Student: The target is an archaeal DUF4258 domain-containing protein: MEIIYDSHASGRLAERADQLGISIDDALGRVKETLLLGNVSKSKRSRRNLVYCKYFHDNTSFFVVCKRRGRRILIKTVIIKEGRE

The starting binder is an antibody Fv: VH: DVQLQESGPSLVKPSQTLSLTCSVTGDSVSSDPWSWIRKFPGNRLEYMGFVNPEGRKNYNPSLKSRISITRDTSKNQYYLDLNSVTTEDTATYYCANLDYYYWGQGTLVTVSA VL: DIVLTQSPATLSVTPGNSVSLSCRASQSVWNLLHWYQQKSHESPRLLIKYASVRLSGIPSRFSGSGSGTDFTLSINSVETEDFGMYFCQQLGLDGFTFGGGTKLEIK

Backbone model:
Amino acid sequence: MEIIYDSHASGRLAERADQLGISIDDALGRVKETLLLGNVSKSKRSRRNLVYCKYFHDNTSFFVVCKRRGRRILIKTVIIKEGRE
Amino acid sequence: DVQLQESGPSLVKPSQTLSLTCSVTGDSVSSDPWSWIRKFPGNRLEYMGFVNPEGRKNYNPSLKSRISITRDTSKNQYYLDLNSVTTEDTATYYCANLDYYYWGQGTLVTVSA
Amino acid sequence: DIVLTQSPATLSVTPGNSVSLSCRASQSVWNLLHWYQQKSHESPRLLIKYASVRLSGIPSRFSGSGSGTDFTLSINSVETEDFGMYFCQQLGLDGFTFGGGTKLEIK
């Protein structure tokens, strides 16, 4: 499985994670974990996109919006929210 | 804070089903994947399986024919059933959330005639 | 399935010295590799996640490195409270596995 970030998505992830006290290495690991273990649904905004969601012990939720094509996953955006969805 | 506590029998006879309960407080059993892990004499840890928020299960292939993990959201509990136990199933059983920040204290289950 | 091989099985060290513990995966696990400490009569405690991310509250003398198949937990200047078992664990689509553990003991 190959994970590819859309233009600027990783930079925006780093900035949002920093605001919540989550290091970039931690956030990148959580994105991978969310893709492996998270609940999946289709995006309300685009049926071509999937949304993987996982809650973490520090009371944050990761929503990974992506396209899946064979063994490739293109990360469109990562949304980090405080609390459980 | 999240707390997990295992409960169930400490002694089970061979060929019976080992049944354990994990009681969760401070978090919802329906909101996270919750797992069972066991530690054998000799300090080997073995992942047993998890149940995710949608009720889907992932089981260790070596246990797949004997294991069932279920939950009861109204009681905020999840359960382990391990069928047809042998003395090789003697271990300390832990419940834990899937990202392993929270572990129960563990409960020793001995399988003996 | 993925096998994690930890070495050495036992590591004897005098407090104040530094040690490195090895975990090798039979196939790539990317950086989805966690390190745990388990002291006698306690539950396992997560120290390092994603190979290198130290959890809050874990002393800075603990560090993790590696990716793919070869991973190392380093303890700089071992303290008496550090003795116990250390386990690596991988998270993957092929299942979750723990290594066999390394016992860190006083020399």
């Amino acid at each position: 499985m190959e994970i590819i970030y859309d233009s600027h998505a990783s930079g925006r992830l780093a900035e949002r994670a920093d605001q919540l006290g989550i290091s970039i290495d931690d956030a990148l690991g959580r994105v991978k974990e969310t893709l492996l273990l998270g609940n999946v649904s289709k995006s309300k905004r685009s049926r071509r996109n999937l949304v993987y969601c996982k809650y973490f012990h520090d009371n944050t939720s990761f929503f990974v919006v992506c396209k899946r094509r064979g063994r490739r996953i293109l990360i469109k955006t990562v949304i980090i929210k405080e609390g459980r969805e | 804070d999240v707390q997990l506590q295992e409960s169930g029998p400490s002694l089970v006879k061979p060929s019976q089903t080992l049944s354990l309960t994990c009681s969760v407080t401070g978090d919802s059993v329906s909101s996270d994947p919750w797992s069972w892990i066991r530690k054998f004499p000799g300090n080997r840890l073995e992942y047993m399986g998890f149940v995710n928020p949608e009720g889907r299960k992932n089981y260790n292939p070596s246990l797949k024919s004997r294991i069932s993990i279920t939950r009861d959201t109204s009681k905020n509990q999840y359960y382990l059933d391990l069928n047809s136990v042998t003395t090789e199933d003697t271990a300390t059983y832990y419940c834990a959330n899937l990202d392993y920040y929270y572990w129960g204290q563990g409960t020793l289950v001995t399988v003996s005639a | 399935d993925i096998v994690l091989t930890q070495s050495p099985a036992t590591l004897s060290v005098t407090p104040g010295n530094s040690v490195s513990l090895s975990c090798r995966a039979s196939q790539s696990v990317w950086n989805l590799l966690h390190w745990y400490q388990q002291k006698s009569h306690e539950s396992p405690r997560l120290l390092i996640k994603y190979a290198s991310v130290r959890l809050s509250g874990i002393p800075s003398r603990f560090s993790g490195s590696g990716s793919g198949t070869d991973f190392t937990l380093s303890i700089n200047s071992v303290e008496t409270e550090d003795f116990g078992m250390y386990f690596c664990q991988q998270l993957g689509l092929d299942g979750f596995t723990f290594g066999g553990g390394t016992k860190l003991e006083i020399k």

Where do they meet?

Tutor: Mainly along a target helix running from D25 to L37, with both charged and hydrophobic side chains, and at nearby N39, K54, H57 and R84. Numbering is sequential along each chain, and binder residues are marked heavy or light. Every structure and outcome here comes from computation, with no assay behind it. Each design is compared with the best so far, the incumbent.

Student: Light K49, in the framework, forms a salt bridge with target D26 but also lies near positive R30. What happens to affinity with K49I?

Tutor: Predicted affinity falls, so the starting design stays. No reliable binding arrangement emerges, which leaves the cause uncertain, though isoleucine may suit this charged patch poorly.

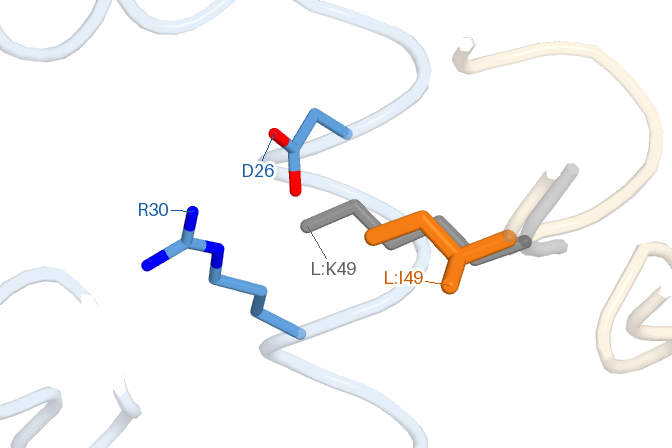
Light K49I by target D26 and R30, with the old side chain gray, the new one orange and target residues blue. Each close-up shows one of several predicted models, with close polar atoms joined by dashes; only those that persist from model to model count as bonds in the text.

Student: Light L32, in CDR-L1, rests against target K32 and L36. Could L32G give a tighter hold?

Tutor: Yes, the modelled hold is tighter, making this the incumbent. Glycine only grazes K32, but heavy P33 now meets target L37, and heavy N52 hydrogen-bonds to the backbone of L37 and G38. Some heavy-chain contacts with target R84 and H57 go. Removing bulk perhaps lets the antibody settle differently against the helix.

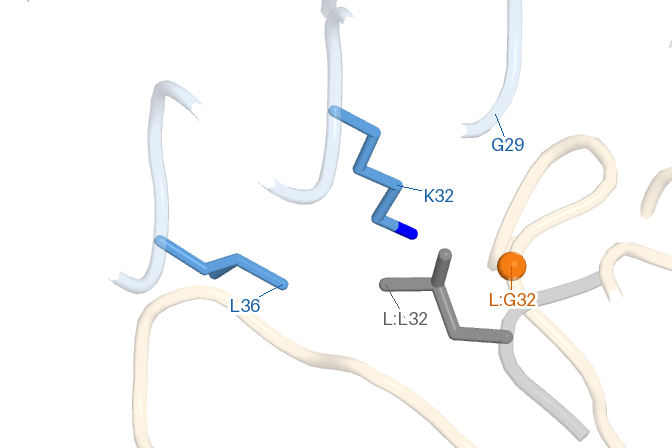
Light L32G with target G29, K32 and L36.

Student: In CDR-H1, heavy S31 hydrogen-bonds through its backbone to target R84, and heavy P33 touches target L37 and K54. After S31R and P33V together, how well does it bind?

Tutor: Far better, by prediction, and both changes carry forward. Arginine keeps the backbone bond, and valine keeps only the L37 contact. Heavy E54 loses a bond to the target V40 backbone, and light K49 its salt bridge. These contacts don't explain the gain, and neither change can be credited alone.

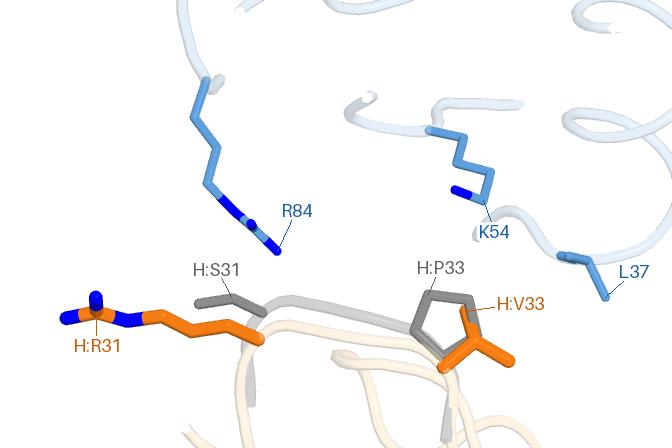
Heavy S31R and P33V with target L37, K54 and R84.

Student: In CDR-H2, heavy N52 bonds to the backbone of target L37 and G38, while heavy E54 leans on target N39. What do N52E and E54G together do to affinity?

Tutor: Computed affinity falls sharply, with no dependable model of the complex, so both are dropped. Glutamate cannot donate hydrogen bonds as asparagine does, and glycine has no side chain to offer N39. Either could be responsible.

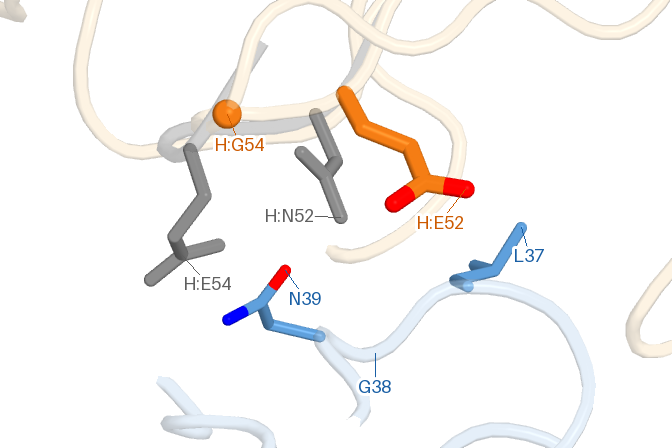
Heavy N52E and E54G, laid onto the earlier design's pose, with target L37, G38 and N39.

Student: Heavy D32, in CDR-H1, hydrogen-bonds to target H57. Could D32G tighten the hold?

Tutor: No, the predicted hold is looser, and the incumbent stays. Glycine makes no lasting contact, and heavy D99 and Y100 also lose interactions with H57. The aspartate may help organize several residues around that histidine.

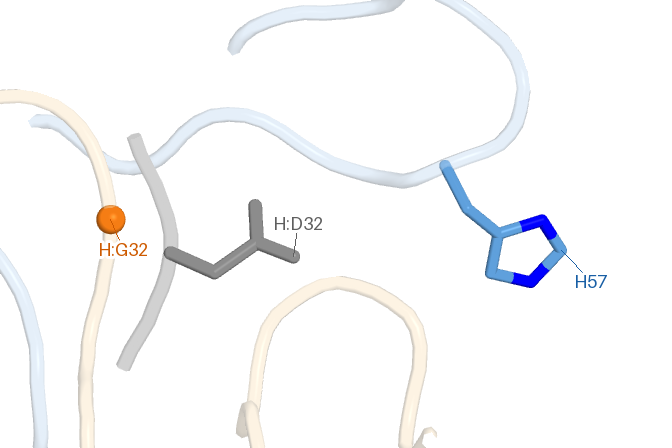
Heavy D32G with target H57.

Student: Light Y50, in CDR-L2, lies across target D26, G29 and R30 and hydrogen-bonds to E33. How well does the Y50D design bind?

Tutor: Probably less well, the model says, so tyrosine stays. Aspartate gives up the ring's broad contact and puts negative charge near target D26 and E33. Repulsion and lost packing likely outweigh a new salt bridge from light K49 to E33.

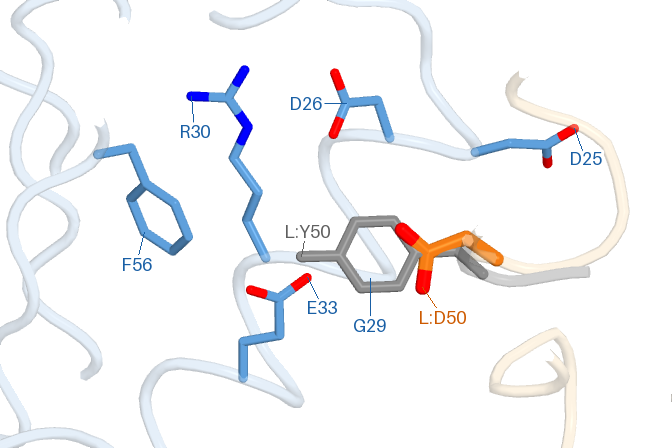
Light Y50D with target D25, D26, G29, R30, E33 and F56.

Student: Heavy D99, in CDR-H3, forms a salt bridge with target K54 and touches H57. What happens to affinity with D99S?

Tutor: It is predicted to fall, and aspartate is retained. Serine scarcely reaches K54. Heavy D32 and Y100 lose their hydrogen bonds to H57, and heavy Y101 its bond to target E33. Despite some gains elsewhere, the charge pair seems to support a wider polar network.

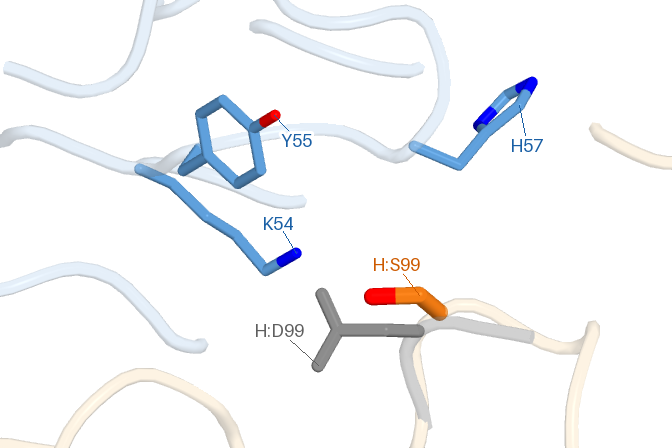
Heavy D99S with target K54, Y55 and H57.

Student: Light D94, in CDR-L3, has a salt bridge with target R71. Could D94E give a tighter hold?

Tutor: No, the computed hold stays similar, and the incumbent remains. The longer glutamate finds no stable partner, which suggests this bridge contributes little.

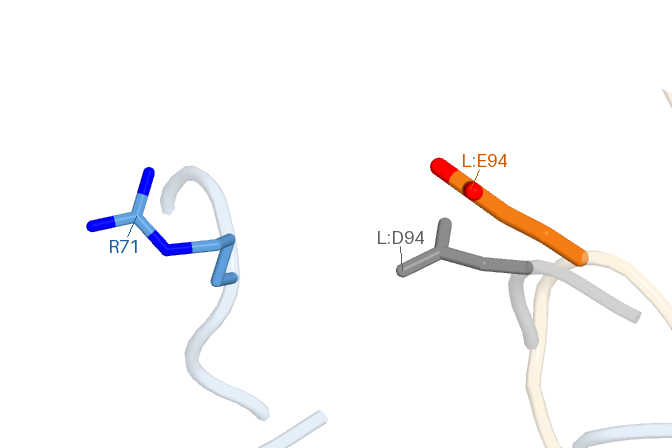
Light D94E with target R71.

Student: Light W30, in CDR-L1, now rests on target I3. After W30D, how well does the antibody bind?

Tutor: Better, according to the prediction, and this becomes the incumbent. Aspartate forms a salt bridge with target K32. Pairing with that lysine is apparently worth more than the large ring's hydrophobic contact.

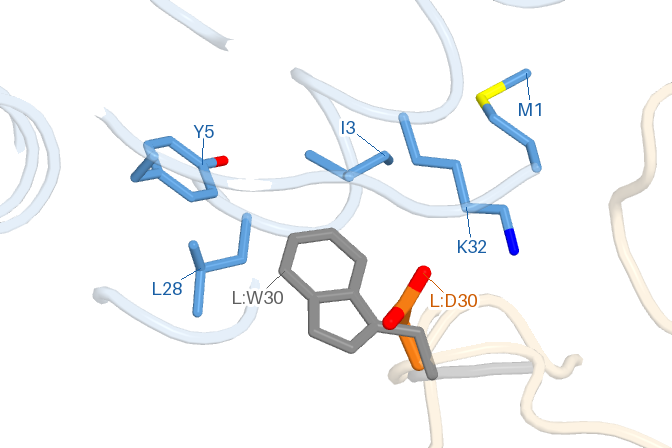
Light W30D with target M1, I3, Y5, L28 and K32.

Student: Light L91, in CDR-L3, touches target L36 and bonds through its backbone to K32. What does L91F do to affinity?

Tutor: Modelled affinity holds steady, so leucine stays. Phenylalanine keeps both interactions and also presses against target K32 and E33. Its neighbors gain contacts, but light F96 loses target L37, so the gains and losses may cancel.

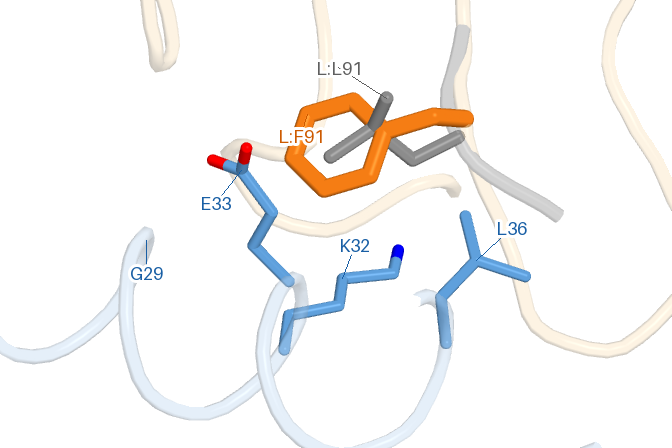
Light L91F with target G29, K32, E33 and L36.

Student: Heavy D27, in CDR-H1, no longer has a consistent target contact. Could D27N tighten the hold?

Tutor: No, a similar hold is expected, and the change is left behind. Asparagine has no regular partner either, so the charge here probably matters little.

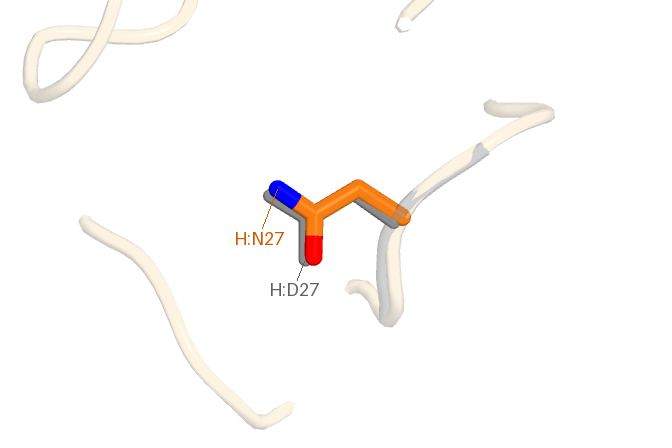
Heavy D27N, with no target residue near enough to draw.

Student: Light L93, in CDR-L3, sits against target M1 and L36. How well does L93V bind?

Tutor: About as well as before, by prediction, so the incumbent stands. The shorter valine loses M1 and only brushes L36, suggesting that this packing is not essential.

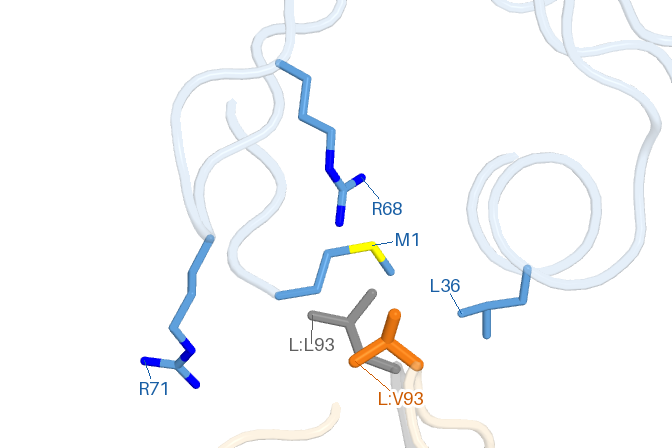
Light L93V with target M1, L36, R68 and R71.

Student: Back to heavy E54, against target N39. What happens to affinity with E54D?

Tutor: Predicted affinity holds steady, and glutamate stays. Aspartate adds hydrogen bonds to N39 and the target V40 backbone, and heavy D32 gains a salt bridge with target R84. Why these bring no clear benefit is not evident from the contacts.

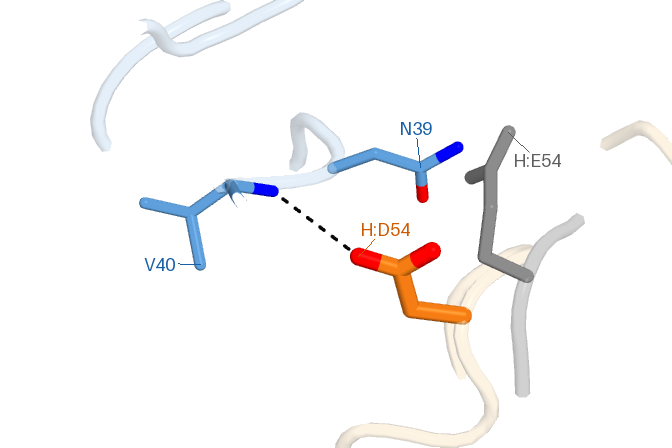
Heavy E54D with target N39 and V40.

Student: Could L93M, at the light position touching target M1 and L36, give a tighter hold?

Tutor: No, the modelled hold is similar, so leucine remains. Methionine touches the same pair. Together with valine, it suggests the position tolerates hydrophobic side chains of different sizes.

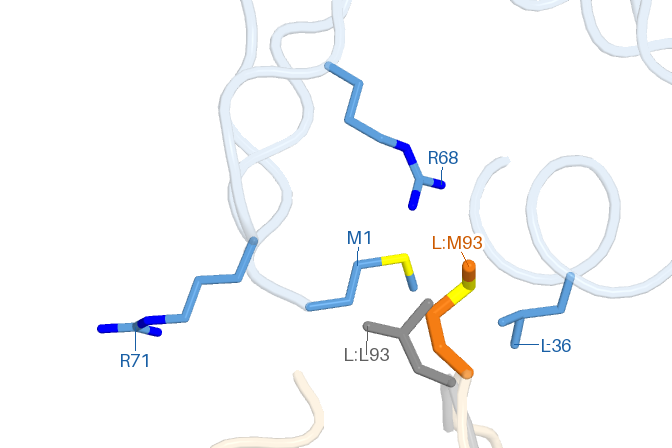
Light L93M with target M1, L36, R68 and R71.

Student: Heavy Y100, in CDR-H3, both packs against and hydrogen-bonds to target H57. After Y100R, how well does the antibody bind?

Tutor: Probably about as well, in the prediction, and the incumbent is kept. Arginine still lies against H57 but loses the hydrogen bond, so that bond alone seems dispensable.

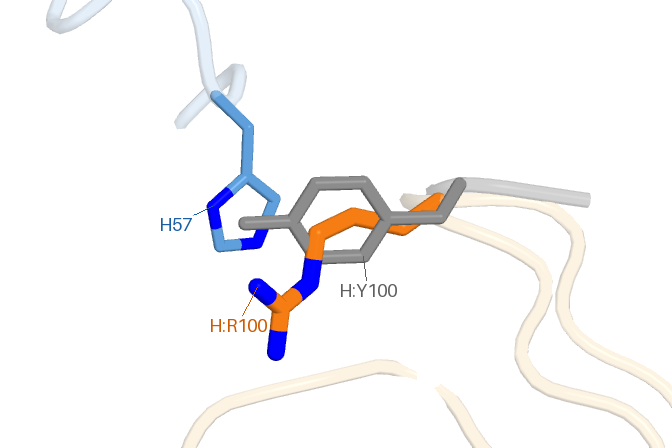
Heavy Y100R with target H57.

Student: Which design is best overall?

Tutor: The one combining light L32G and W30D with heavy S31R and P33V. It is predicted to bind far better than the start, with a confidently modelled interface. Its sequence is: VH: DVQLQESGPSLVKPSQTLSLTCSVTGDSVSRDVWSWIRKFPGNRLEYMGFVNPEGRKNYNPSLKSRISITRDTSKNQYYLDLNSVTTEDTATYYCANLDYYYWGQGTLVTVSA VL: DIVLTQSPATLSVTPGNSVSLSCRASQSVDNGLHWYQQKSHESPRLLIKYASVRLSGIPSRFSGSGSGTDFTLSINSVETEDFGMYFCQQLGLDGFTFGGGTKLEIK

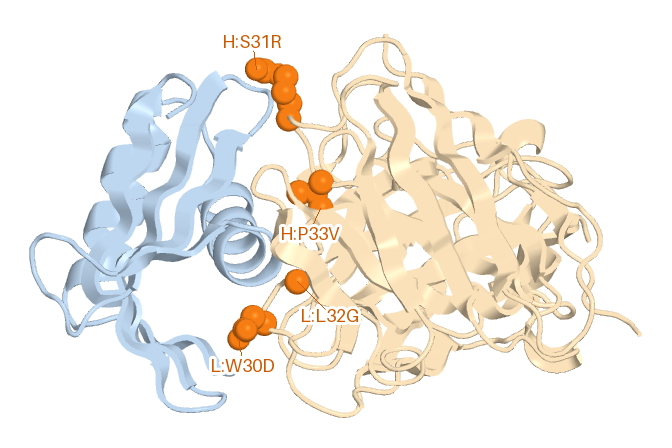
The whole final complex, with the target pale blue, the binder pale orange and side chains that differ from the start as orange spheres.

Student: So what does this target want from a binder?

Tutor: The predictions favor hydrophobic side chains around target L36 and L37, supplied by heavy V33, F50 and L98 and light L91 and F96, with polar partners for the charges alongside. Near target K32, they prefer aspartate at light 30 and glycine at light 32. They favor tyrosine at light 50 across the helix, and aspartates at heavy 32 and 99 for target H57 and K54. Heavy R31 and V33 are supported only as a pair, as is keeping heavy N52 with an acidic residue at heavy 54.

They disfavor isoleucine at light 49, negative charge at light 50 beside target D26 and E33, and stripping away either of those heavy-chain aspartates. Heavy 27 and 100 and light 91, 93 and 94 tolerate the changes tried, and extra contacts alone do not guarantee better predicted binding.